# Reading the Phe99 strand of Prp with a nanobody

The most telling residue at this site is a phenylalanine. It sits on a strand near the end of the target, ribosomal processing cysteine protease Prp from Spirochaetota, with a lysine close by in the sequence on one side and an isoleucine on the other. A binder here has to cover greasy surface and answer a positive charge at once.

The binder is a nanobody, and both chains are numbered sequentially from their first residue.

Target sequence: MIQIRIQTKRNEFVLEVEGHAGLGKKGEDILCASVSGMVQMLELGLLALAGLSEKNIEKKDGFLKLHCFFNQESDVLLKTFILSAKVLERQNPEKIKVFQIEKTVKQ

Starting nanobody: QVQLVESGGGLVQAGGSLRLSCAASGFTIKIYDMYWYRQAPGKEREWVAAISDDGSLTEYADSVKGRFTISRDNAKNTVYLQMNSLKPEDTAVYYCYVLIEGDYWGQGTQVTVSA

In silico complex, binder last:
Amino acid sequence: MIQIRIQTKRNEFVLEVEGHAGLGKKGEDILCASVSGMVQMLELGLLALAGLSEKNIEKKDGFLKLHCFFNQESDVLLKTFILSAKVLERQNPEKIKVFQIEKTVKQ
Amino acid sequence: QVQLVESGGGLVQAGGSLRLSCAASGFTIKIYDMYWYRQAPGKEREWVAAISDDGSLTEYADSVKGRFTISRDNAKNTVYLQMNSLKPEDTAVYYCYVLIEGDYWGQGTQVTVSA
């Protein structure tokens, strides 16, 4: 299962993506490739356009964790990523889970 | 209309246990992720635990990991929070939460942990 976990606070977010390298089952190769492409696009956009530092990225085969401050650019990039991920989740509910947590909320 | 009702709070000594329940009505929890939050006096409401719609994923705040367990019973339309090894720092009003097309909160249940 591909897991996409987003934890947000007022000024920052943590994104974790796991399982997107896959083991190569038919249909899962395409889904893993799609998620990997989305992750790469997000990572590059955050690095190049939104001020993310490489020191705030942990990356392994089939695993990405990043910690980014919210600004105008990172907010749009994260929202676009989540929208795309939720489309894939709806189409593949047994293979992808998007799990969102707002760590502190106003009443 | 969506309604969440928490119960099971109370006064307990440090090291004790409580089980909170969140009874949902007006919707089925079956297709929604469910959450517990808590709020101590003068502090922001903070996330405690989350459980996915099918129960396959659970996440916990670092301060409660290993002590609290979130669970769901879709047939009873109810979410639970088992709180073990309670500490005075766990003293708060505990809230059940769901996002459907808007934010829905329960009324909260008070948990007080005495030294």
């Amino acid at each position: 299962m591909i897991q996409i976990r987003i934890q947000t606070k007022r000024n920052e977010f943590v994104l974790e993506v796991e399982g997107h390298a896959g083991l190569g089952k038919k249909g899962e190769d395409i889904l893993c490739a799609s998620v990997s492409g989305m992750v790469q696009m997000l990572e590059l956009g955050l690095l190049a356009l939104a001020g993310l530092s490489e020191k705030n990225i942990e990356k392994k085969d089939g695993f990405l964790k990043l910690h980014c401050f919210f600004n105008q650019e990172s907010d749009v990039l994260l929202k676009t990523f989540i929208l795309s991920a939720k489309v894939l989740e709806r189409q593949n509910p047994e293979k992808i889970k998007v799990f969102q947590i707002e760590k502190t909320v106003k009443q | 209309q969506v309604q969440l009702v928490e119960s099971g709070g109370g006064l307990v000594q440090a090291g004790g246990s409580l089980r909170l329940s969140c009874a949902a009505s007006g919707f089925t929890i079956k297709i929604y992720d469910m959450y517990w939050y808590r709020q101590a006096p003068g502090k922001e409401r903070e996330w405690v635990a989350a459980i996915s719609d099918d129960g396959s994923l659970t996440e916990y705040a670092d301060s409660v990991k290993g002590r609290f367990t979130i669970s769901r019973d879709n047939a009873k339309n109810t979410v639970y929070l088992q709180m073990n090894s309670l500490k005075p720092e766990d003293t708060a009003v505990y809230y059940c939460y769901v996002l459907i097309e808007g934010d829905y909160w329960g009324q909260g249940t008070q948990v007080t942990v005495s030294a």

The phenylalanine is Phe99, and its neighbors are Lys97 and Ile101. In the starting model, Asp33 in CDR1 and Asp53 in CDR2 both form salt bridges with Lys97. Ala50, Leu57 and Glu59, all in CDR2, lie against Phe99, while Tyr35 in CDR1 bonds to the backbone of Gln100. Framework residues Tyr37, Arg45, Trp47 and Trp105 cover the stretch from Ile101 to Val105.

Structures and outcomes alike are computed: each effect is a model's judgment of a predicted interface, and no experiment has confirmed any of them. Each round tests replacements on the reference, the best design so far, which changes only when a round beats it.

## CDR1 and CDR2 over Phe99

Q: What if the surface over Phe99 becomes greasier, with Asp33→Leu in CDR1 and Ala50→Leu, Ile51→Val and Leu57→Phe in CDR2?

A: The set scores far below the reference. Asp33 gives up its salt bridge with Lys97, and leucine has no charge to replace it. Ala50 and Leu57 rested on Phe99 before, but the model finds no reliable placement for the new version, so its contacts can't be read. Four replacements came together, and none can be singled out.

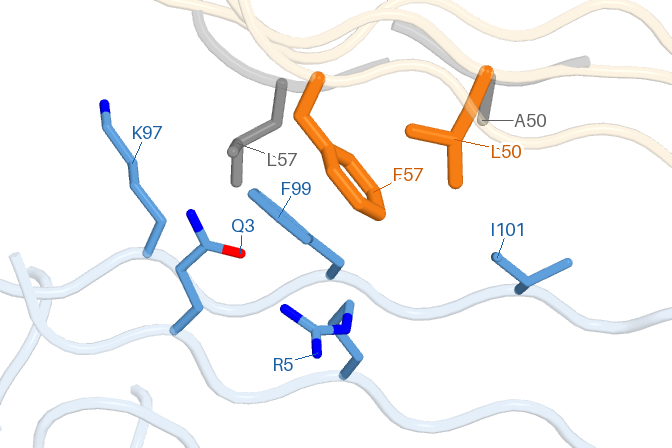
Close-up of Leu57→Phe and Ala50→Leu near target residues Gln3, Arg5, Lys97, Phe99 and Ile101, with old side chains gray, new ones orange and the target blue. Dashes in these pictures mark polar contacts in a single prediction; the discussion ignores those that don't recur across predictions.

Q: Can a small CDR2 residue beside Lys97 and Phe99 become a large aromatic, Ser52→Tyr?

A: The predicted effect is strongly negative. Ser52 makes only light contact with Lys97 and Phe99, and with tyrosine the model loses its confident placement. This is a single replacement, so the result belongs to it. Tyrosine is much larger than serine, and its bulk is probably hard to fit here.

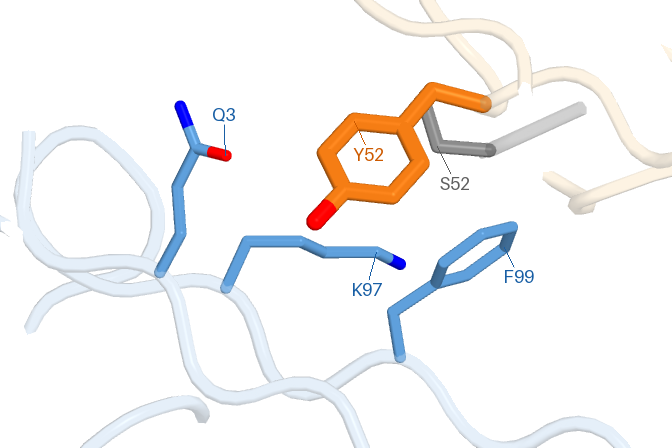
Close-up of Ser52→Tyr with target residues Gln3, Lys97 and Phe99.

Q: How does a redistribution of charge fare, with Tyr35→Asn in CDR1 and Ile51→Lys, Ser52→Asp and Glu59→Arg in CDR2?

A: It is a far poorer predicted binder. In the reference, Tyr35 bonds to the backbone of Gln100 and rests on Ile101, while Glu59 pairs with the target's Arg5. Arginine at 59 would put like charges together, which may contribute, but the pose is uncertain and the four changes can't be separated.

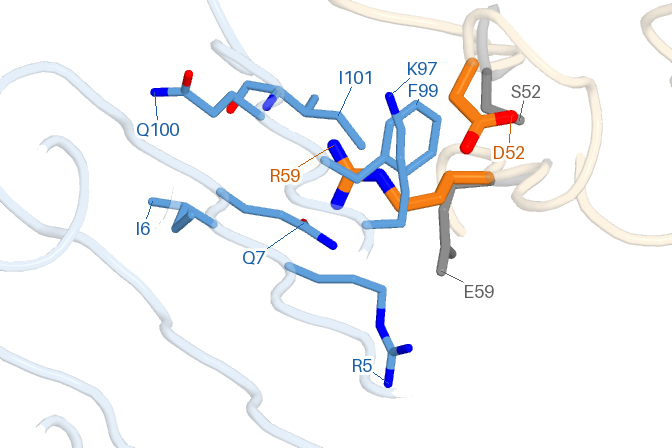
Close-up of Glu59→Arg and Ser52→Asp, laid onto the earlier design's pose, with target residues Arg5, Lys97, Phe99 and Ile101 among those drawn.

Q: What does one of those replacements do alone, Ile51→Lys in CDR2?

A: It comes out far ahead in the prediction, and Lys51 is carried forward in the new reference. The contacts don't explain the size of the gain. Residue 51 only grazes Phe99, before and after. Elsewhere, Tyr35 now also touches Gln100, while Glu59 loses its salt bridge with Arg5. The failure of the earlier set therefore can't be pinned on lysine by itself.

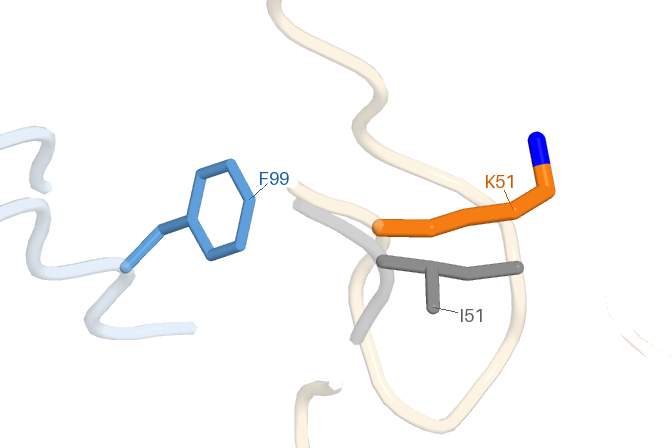
Close-up of Ile51→Lys with target residue Phe99.

## Lys97 and its acidic partners

Q: Does the CDR1 acid tolerate a slightly longer side chain of the same charge, Asp33→Glu?

A: No, it scores far below the reference. Asp33 pairs with Lys97 and also lies against Phe99, and the glutamate version has no dependable pose. Since the charge is unchanged, the extra length is the likely problem.

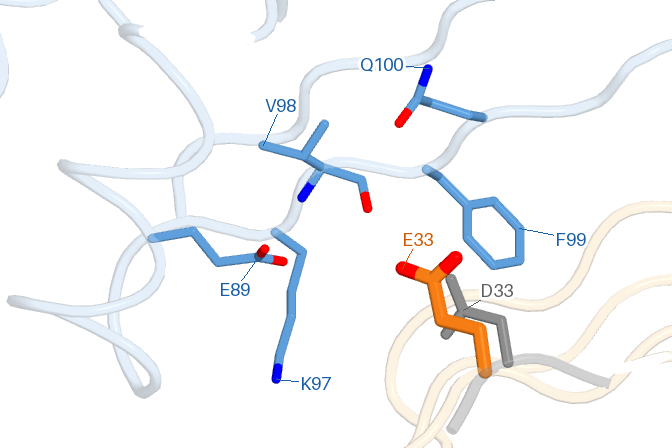
Close-up of Asp33→Glu with target residues Lys97, Phe99 and Gln100 among those drawn.

Q: What follows from changing four CDR2 positions together, Lys51→Tyr, Ser52→Leu, Asp53→Glu and Glu59→Val?

A: The set falls far behind in the prediction. In the reference, Ser52 and Glu59 rest on Phe99, Glu59 also reaches Ile101, and Asp53 pairs with Lys97. None of these contacts can be confirmed in the variant, whose placement is unclear. The result counts against the combination and doesn't identify a culprit.

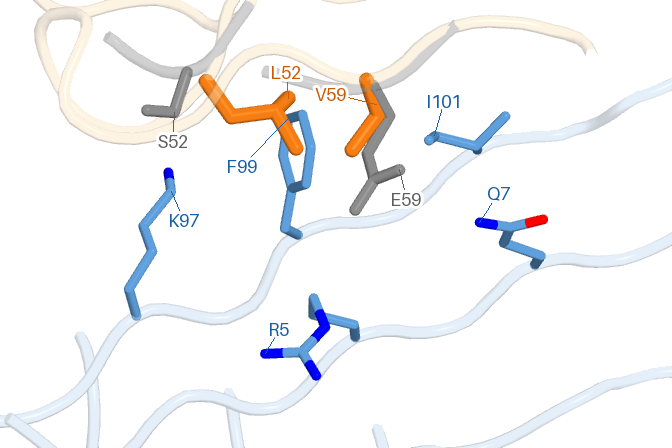
Close-up of Glu59→Val and Ser52→Leu, laid onto the earlier design's pose, with target residues Arg5, Gln7, Lys97, Phe99 and Ile101.

Q: Is the charge at the second acid needed, or will a small polar residue do, as in Asp53→Ser in CDR2?

A: The two score about level, so the reference keeps Asp53. The salt bridge with Lys97 gives way to a hydrogen bond with the same lysine. A plausible reading is that a polar partner is enough at this position, at least while Asp33 still supplies a negative charge to Lys97.

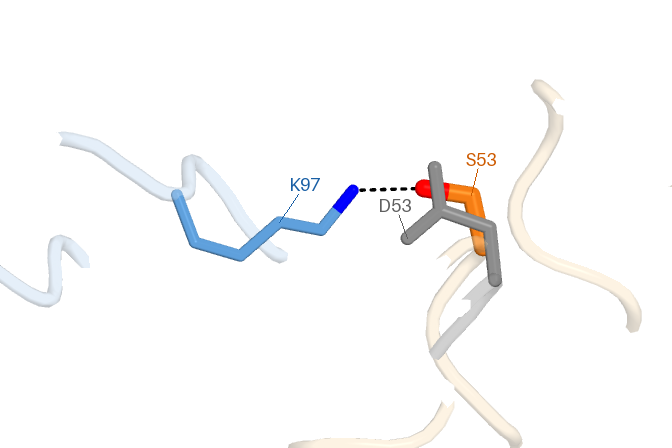
Close-up of Asp53→Ser with target residue Lys97.

## Tyr35, Gln100 and Ile101

Q: Can both CDR1 contacts change character alongside two CDR2 positions, with Asp33→Tyr, Tyr35→Leu, Ala50→Met and Leu57→Tyr?

A: The predicted effect is strongly negative. The set removes the acid facing Lys97 and the tyrosine that bonds to the Gln100 backbone. Leucine can't make a side-chain hydrogen bond, so that link would be lost at 35. How much each replacement matters stays open, because the model can't place the variant with confidence.

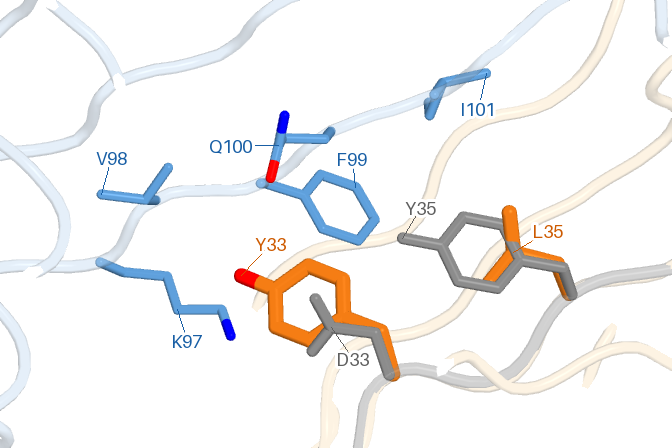
Close-up of Asp33→Tyr and Tyr35→Leu, laid onto the earlier design's pose, with target residues Lys97, Phe99, Gln100 and Ile101 among those drawn.

Q: What if the interface turns more polar, with Tyr35→Arg in CDR1 and Ser52→Arg, Asp53→Asn and Leu57→Asn in CDR2?

A: This is a far poorer predicted binder. Leu57 and Ser52 lie on Phe99 in the reference, and Asp53 pairs with Lys97. The set adds two positive charges and removes a negative one near that lysine, which probably works against it. No trustworthy pose remains to show which change does the most harm.

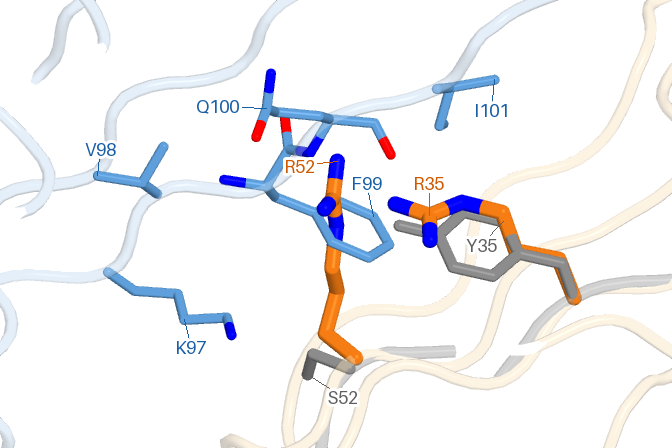
Close-up of Tyr35→Arg and Ser52→Arg, laid onto the earlier design's pose, with target residues Lys97, Phe99, Gln100 and Ile101 among those drawn.

Q: Will a smaller aromatic ring serve in CDR1, Tyr35→His?

A: It scores below the reference, though the drop is less severe than in the collapses above. Here the pose survives and can be read. His35 still rests on Ile101, but the hydrogen bond to the Gln100 backbone and the contact with the Gln100 side are gone. Losing that polar link is the likely cost.

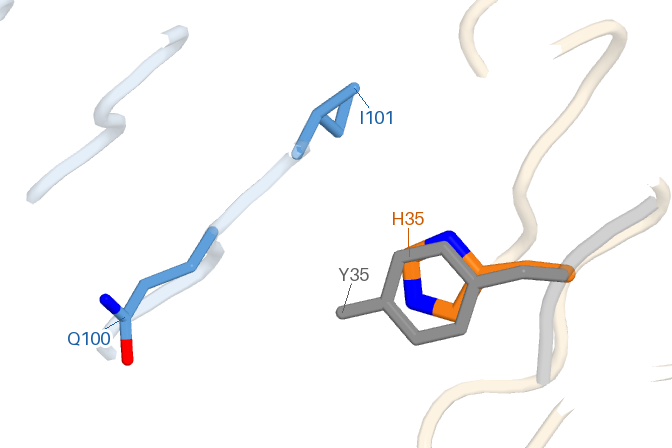
Close-up of Tyr35→His with target residues Gln100 and Ile101.

Q: How do Tyr35→Asn in CDR1 and Ala50→Leu, Leu57→Ile and Glu59→Val in CDR2 behave as a set?

A: They land far behind the reference in the prediction. All four positions touch the stretch from Phe99 to Ile101, and the model no longer settles on one arrangement. Asparagine is polar but lacks tyrosine's ring, so lost coverage at 35 may play a part. Nothing here isolates it from the other three.

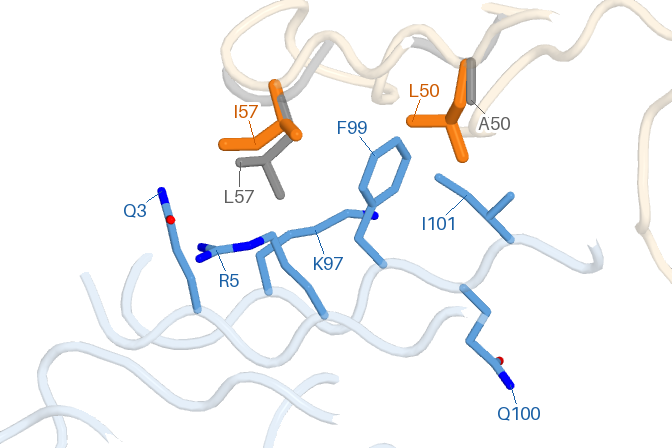
Close-up of Leu57→Ile and Ala50→Leu, laid onto the earlier design's pose, with target residues Lys97, Phe99, Gln100 and Ile101 among those drawn.

## CDR2 over Phe99 and Ile101

Q: Lys51 in CDR2 sits at the edge of Phe99. Would an aromatic do better there, Lys51→Trp?

A: It is a poorer predicted binder than the reference. The listed contacts offer no explanation: residue 51 brushes Phe99 in both versions, and the larger ring gains no firmer hold.

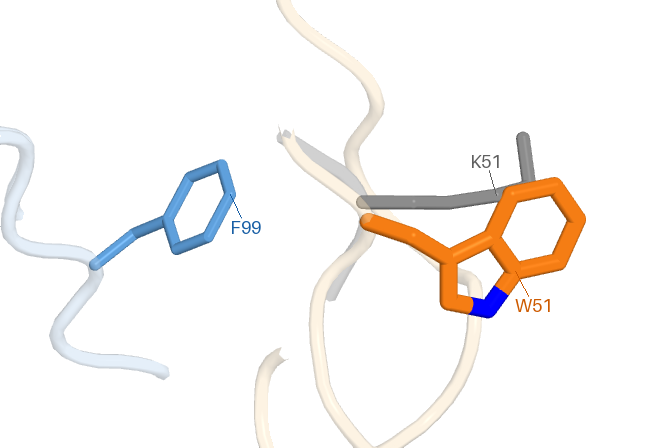
Close-up of Lys51→Trp with target residue Phe99.

Q: Can four positions shift in mostly conservative ways, with Asp33→Glu in CDR1 and Asp53→Ser, Leu57→Asn and Glu59→Gln in CDR2?

A: The set scores far below the reference. Asp33→Glu did similar damage alone, and Asp53→Ser alone was neutral, so the first is a reasonable suspect. Leu57→Asn also swaps a greasy contact with Phe99 for a polar one. Without a confident pose, the shares can't be divided.

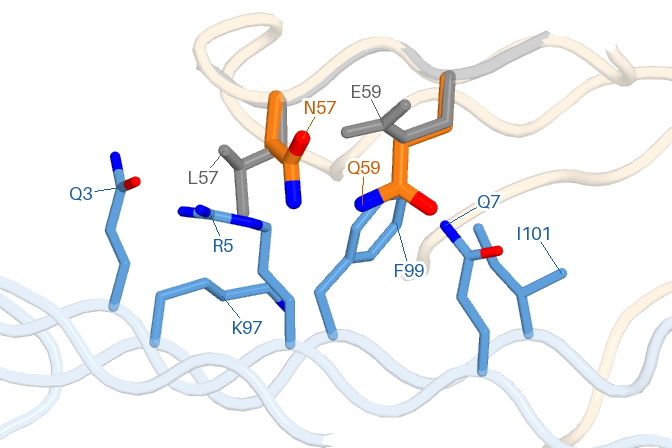
Close-up of Glu59→Gln and Leu57→Asn, laid onto the earlier design's pose, with target residues Arg5, Lys97, Phe99 and Ile101 among those drawn.

Q: Phe99 and Ile101 are both greasy. Does a large aromatic suit the CDR2 position that touches them, Glu59→Trp?

A: The predicted effect is strongly negative, and this replacement stands alone. Glu59 rests on both residues in the reference, yet tryptophan leaves the model without a clear placement. Its bulk is the probable obstacle, even though its greasiness seems to match.

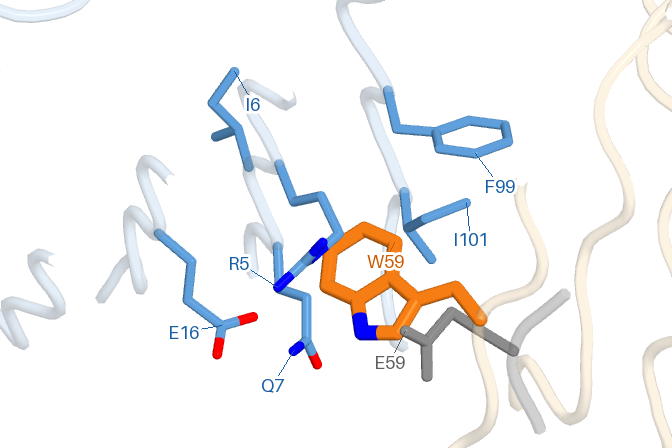
Close-up of Glu59→Trp with target residues Arg5, Glu16, Phe99 and Ile101 among those drawn.

Q: Does that tryptophan fare better with altered neighbors in CDR2, as Lys51→Leu, Ser52→Arg, Leu57→Tyr and Glu59→Trp?

A: No, the set again comes out far behind. Three of the four positions lie on Phe99 in the reference, and 51 grazes it. Glu59→Trp is damaging by itself, and these companions don't rescue it. What they add to the loss is unknown.

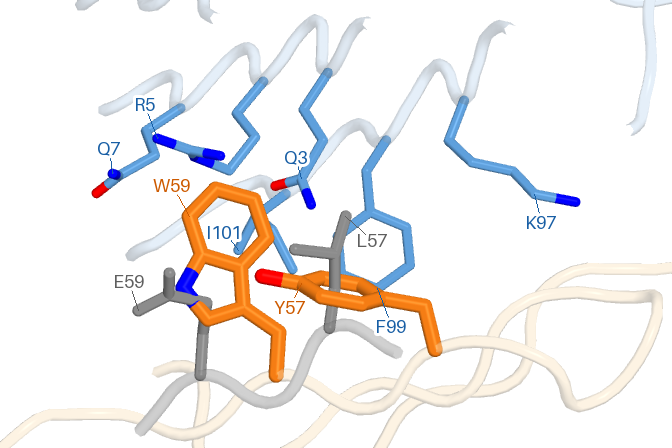
Close-up of Glu59→Trp and Leu57→Tyr with target residues Arg5, Lys97, Phe99 and Ile101 among those drawn.

## The tip of CDR2

Q: What happens with Ile31→Tyr in CDR1, Asp54→Tyr and Leu57→Ile in CDR2, and Asp103→Asn in CDR3?

A: The set scores above the reference, and all four replacements are carried forward. Asp54 had only a faint contact with Met1. Tyr54 lies against Met1, Glu94, Ile96 and Lys97 and bonds to the backbone of Ile96. Ile57 touches Gln3, Arg5 and Lys97 as well as Phe99, and the backbone of Gly55 gains a hydrogen bond to Gln3. Glu59 loses its contact with Phe99. Residues 31 and 103 have no steady target contact before or after. Tyrosine's mix of ring and hydroxyl probably suits position 54, but the gain belongs to the set.

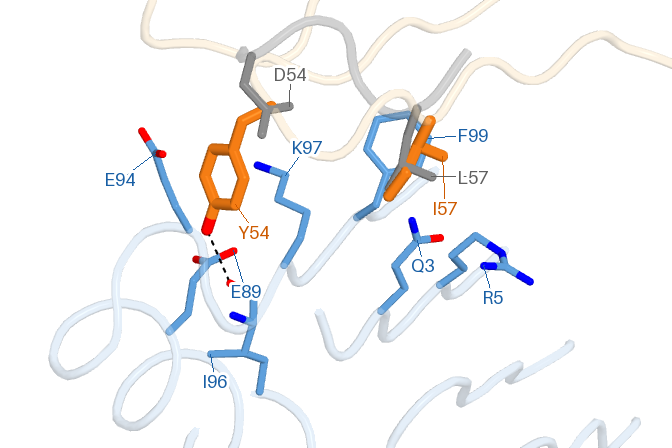
Close-up of Leu57→Ile and Asp54→Tyr with target residues Gln3, Glu94, Ile96, Lys97 and Phe99 among those drawn.

Q: Can the CDR2 tip go back to an acid while its surroundings change, with Lys51→Asp, Asp53→His, Tyr54→Asp and Ile57→Gly?

A: This version is a far poorer predicted binder. Tyr54 and Ile57 carry broad contacts in the reference, and glycine has no side chain with which to cover Phe99. That loss likely hurts, but the pose is unreliable and the four effects are tangled.

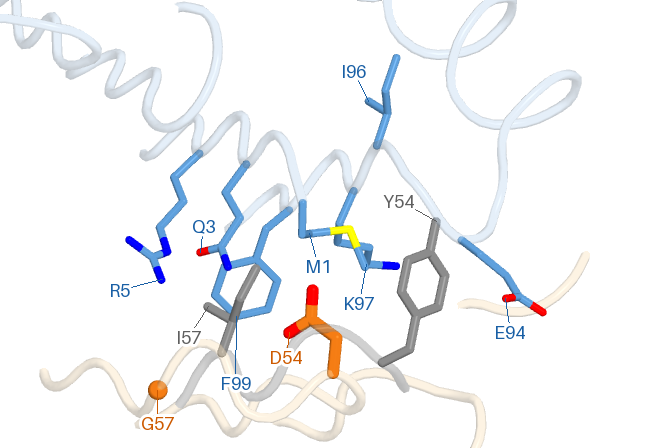
Close-up of Tyr54→Asp and Ile57→Gly with target residues Met1, Gln3, Ile96, Lys97 and Phe99 among those drawn.

Q: What if the aromatic moves one place along CDR2, with Asp53→Tyr and Tyr54→Ser, alongside Tyr35→Asn in CDR1 and Ala50→Thr in CDR2?

A: The prediction puts it far behind. Serine is too small to replace the coverage Tyr54 gives Met1, Glu94, Ile96 and Lys97, and Tyr35 and Asp53 also lose their usual partners' chemistry. The model offers no firm placement, so the blame stays shared.

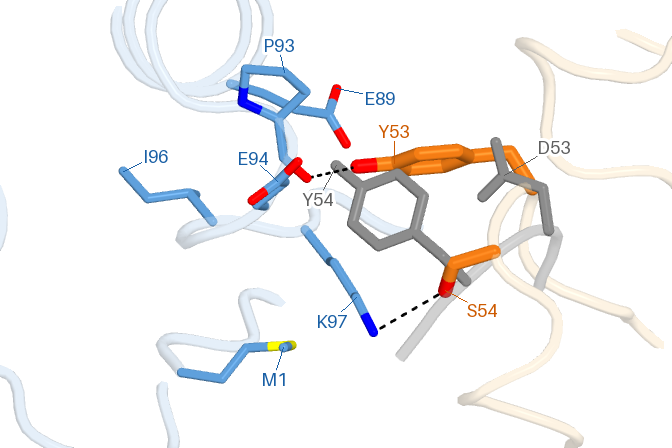
Close-up of Tyr54→Ser and Asp53→Tyr with target residues Met1, Glu94, Ile96 and Lys97 among those drawn.

Q: And a greasy tip, with Asp53→Trp and Tyr54→Leu, plus Ser52→Gln in CDR2 and Tyr35→Gly in CDR1?

A: The predicted effect is strongly negative, and the reference stands. Leucine can rest on greasy surface but can't form the side-chain hydrogen bond that Tyr54 makes to the Ile96 backbone. Glycine at 35 likewise removes a whole contact side chain. Which loss dominates can't be told without a dependable pose.

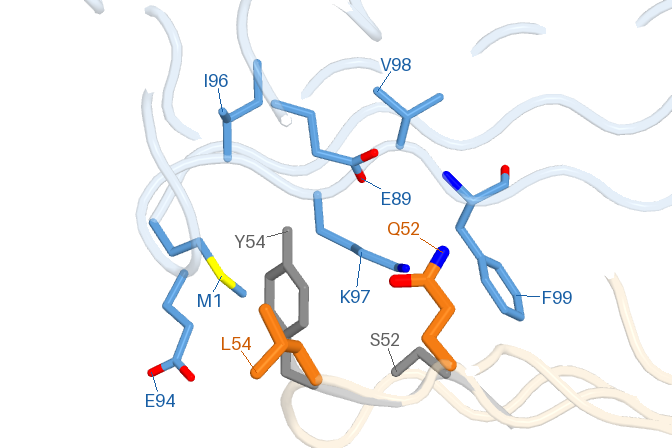
Close-up of Tyr54→Leu and Ser52→Gln, laid onto the earlier design's pose, with target residues Met1, Glu94, Ile96, Lys97 and Phe99 among those drawn.

The best design overall is therefore the starting nanobody with Ile31→Tyr, Ile51→Lys, Asp54→Tyr, Leu57→Ile and Asp103→Asn. It is predicted to be far better than the start, with moderate confidence in its interface.

Final nanobody: QVQLVESGGGLVQAGGSLRLSCAASGFTIKYYDMYWYRQAPGKEREWVAAKSDYGSITEYADSVKGRFTISRDNAKNTVYLQMNSLKPEDTAVYYCYVLIEGNYWGQGTQVTVSA

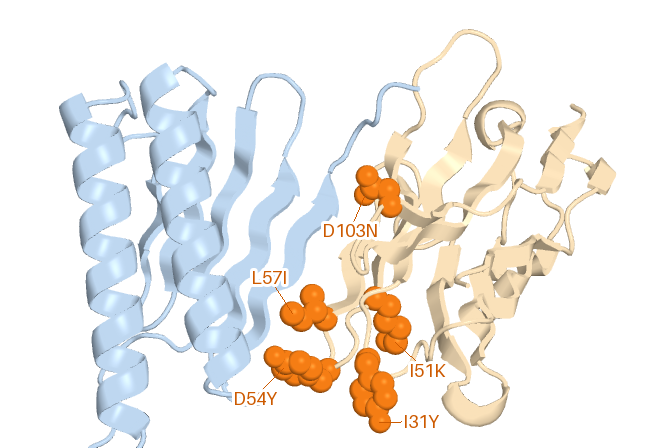
The whole final complex, with the target pale blue, the binder pale orange and the side chains that differ from the start shown as orange spheres.

## What this target wants from a binder

The predictions favor an acid of exactly the right length facing Lys97. Asp33 is the clearest case, since even glutamate fails there alone. Position 53 looks more forgiving: serine matches aspartate by itself, while the larger residues were tried only in failing sets.

At 35, tyrosine is favored for its ring over Ile101 and its bond to the Gln100 backbone. Histidine keeps the first, loses the second and scores lower.

Around Phe99, the predictions favor modest side chains. Ser52 doesn't accept tyrosine, and Glu59 doesn't accept tryptophan. Ala50 failed with every larger residue tried, but always in company, so that lesson is weaker. At 57, a greasy, branched residue looks suitable: isoleucine appears in both a winning and a losing set, while asparagine and glycine appear only in losing ones.

Lysine is favored at 51, for reasons the contacts don't show. Tyrosine at 54 is promising because it reaches Met1, Glu94, Ile96 and Lys97, though its own share of the gain was never isolated.

What to avoid, on this evidence, is adding bulk or grease simply because Phe99 is greasy. The predictions reward polar partners for Lys97 and the strand backbone, with compact side chains between them.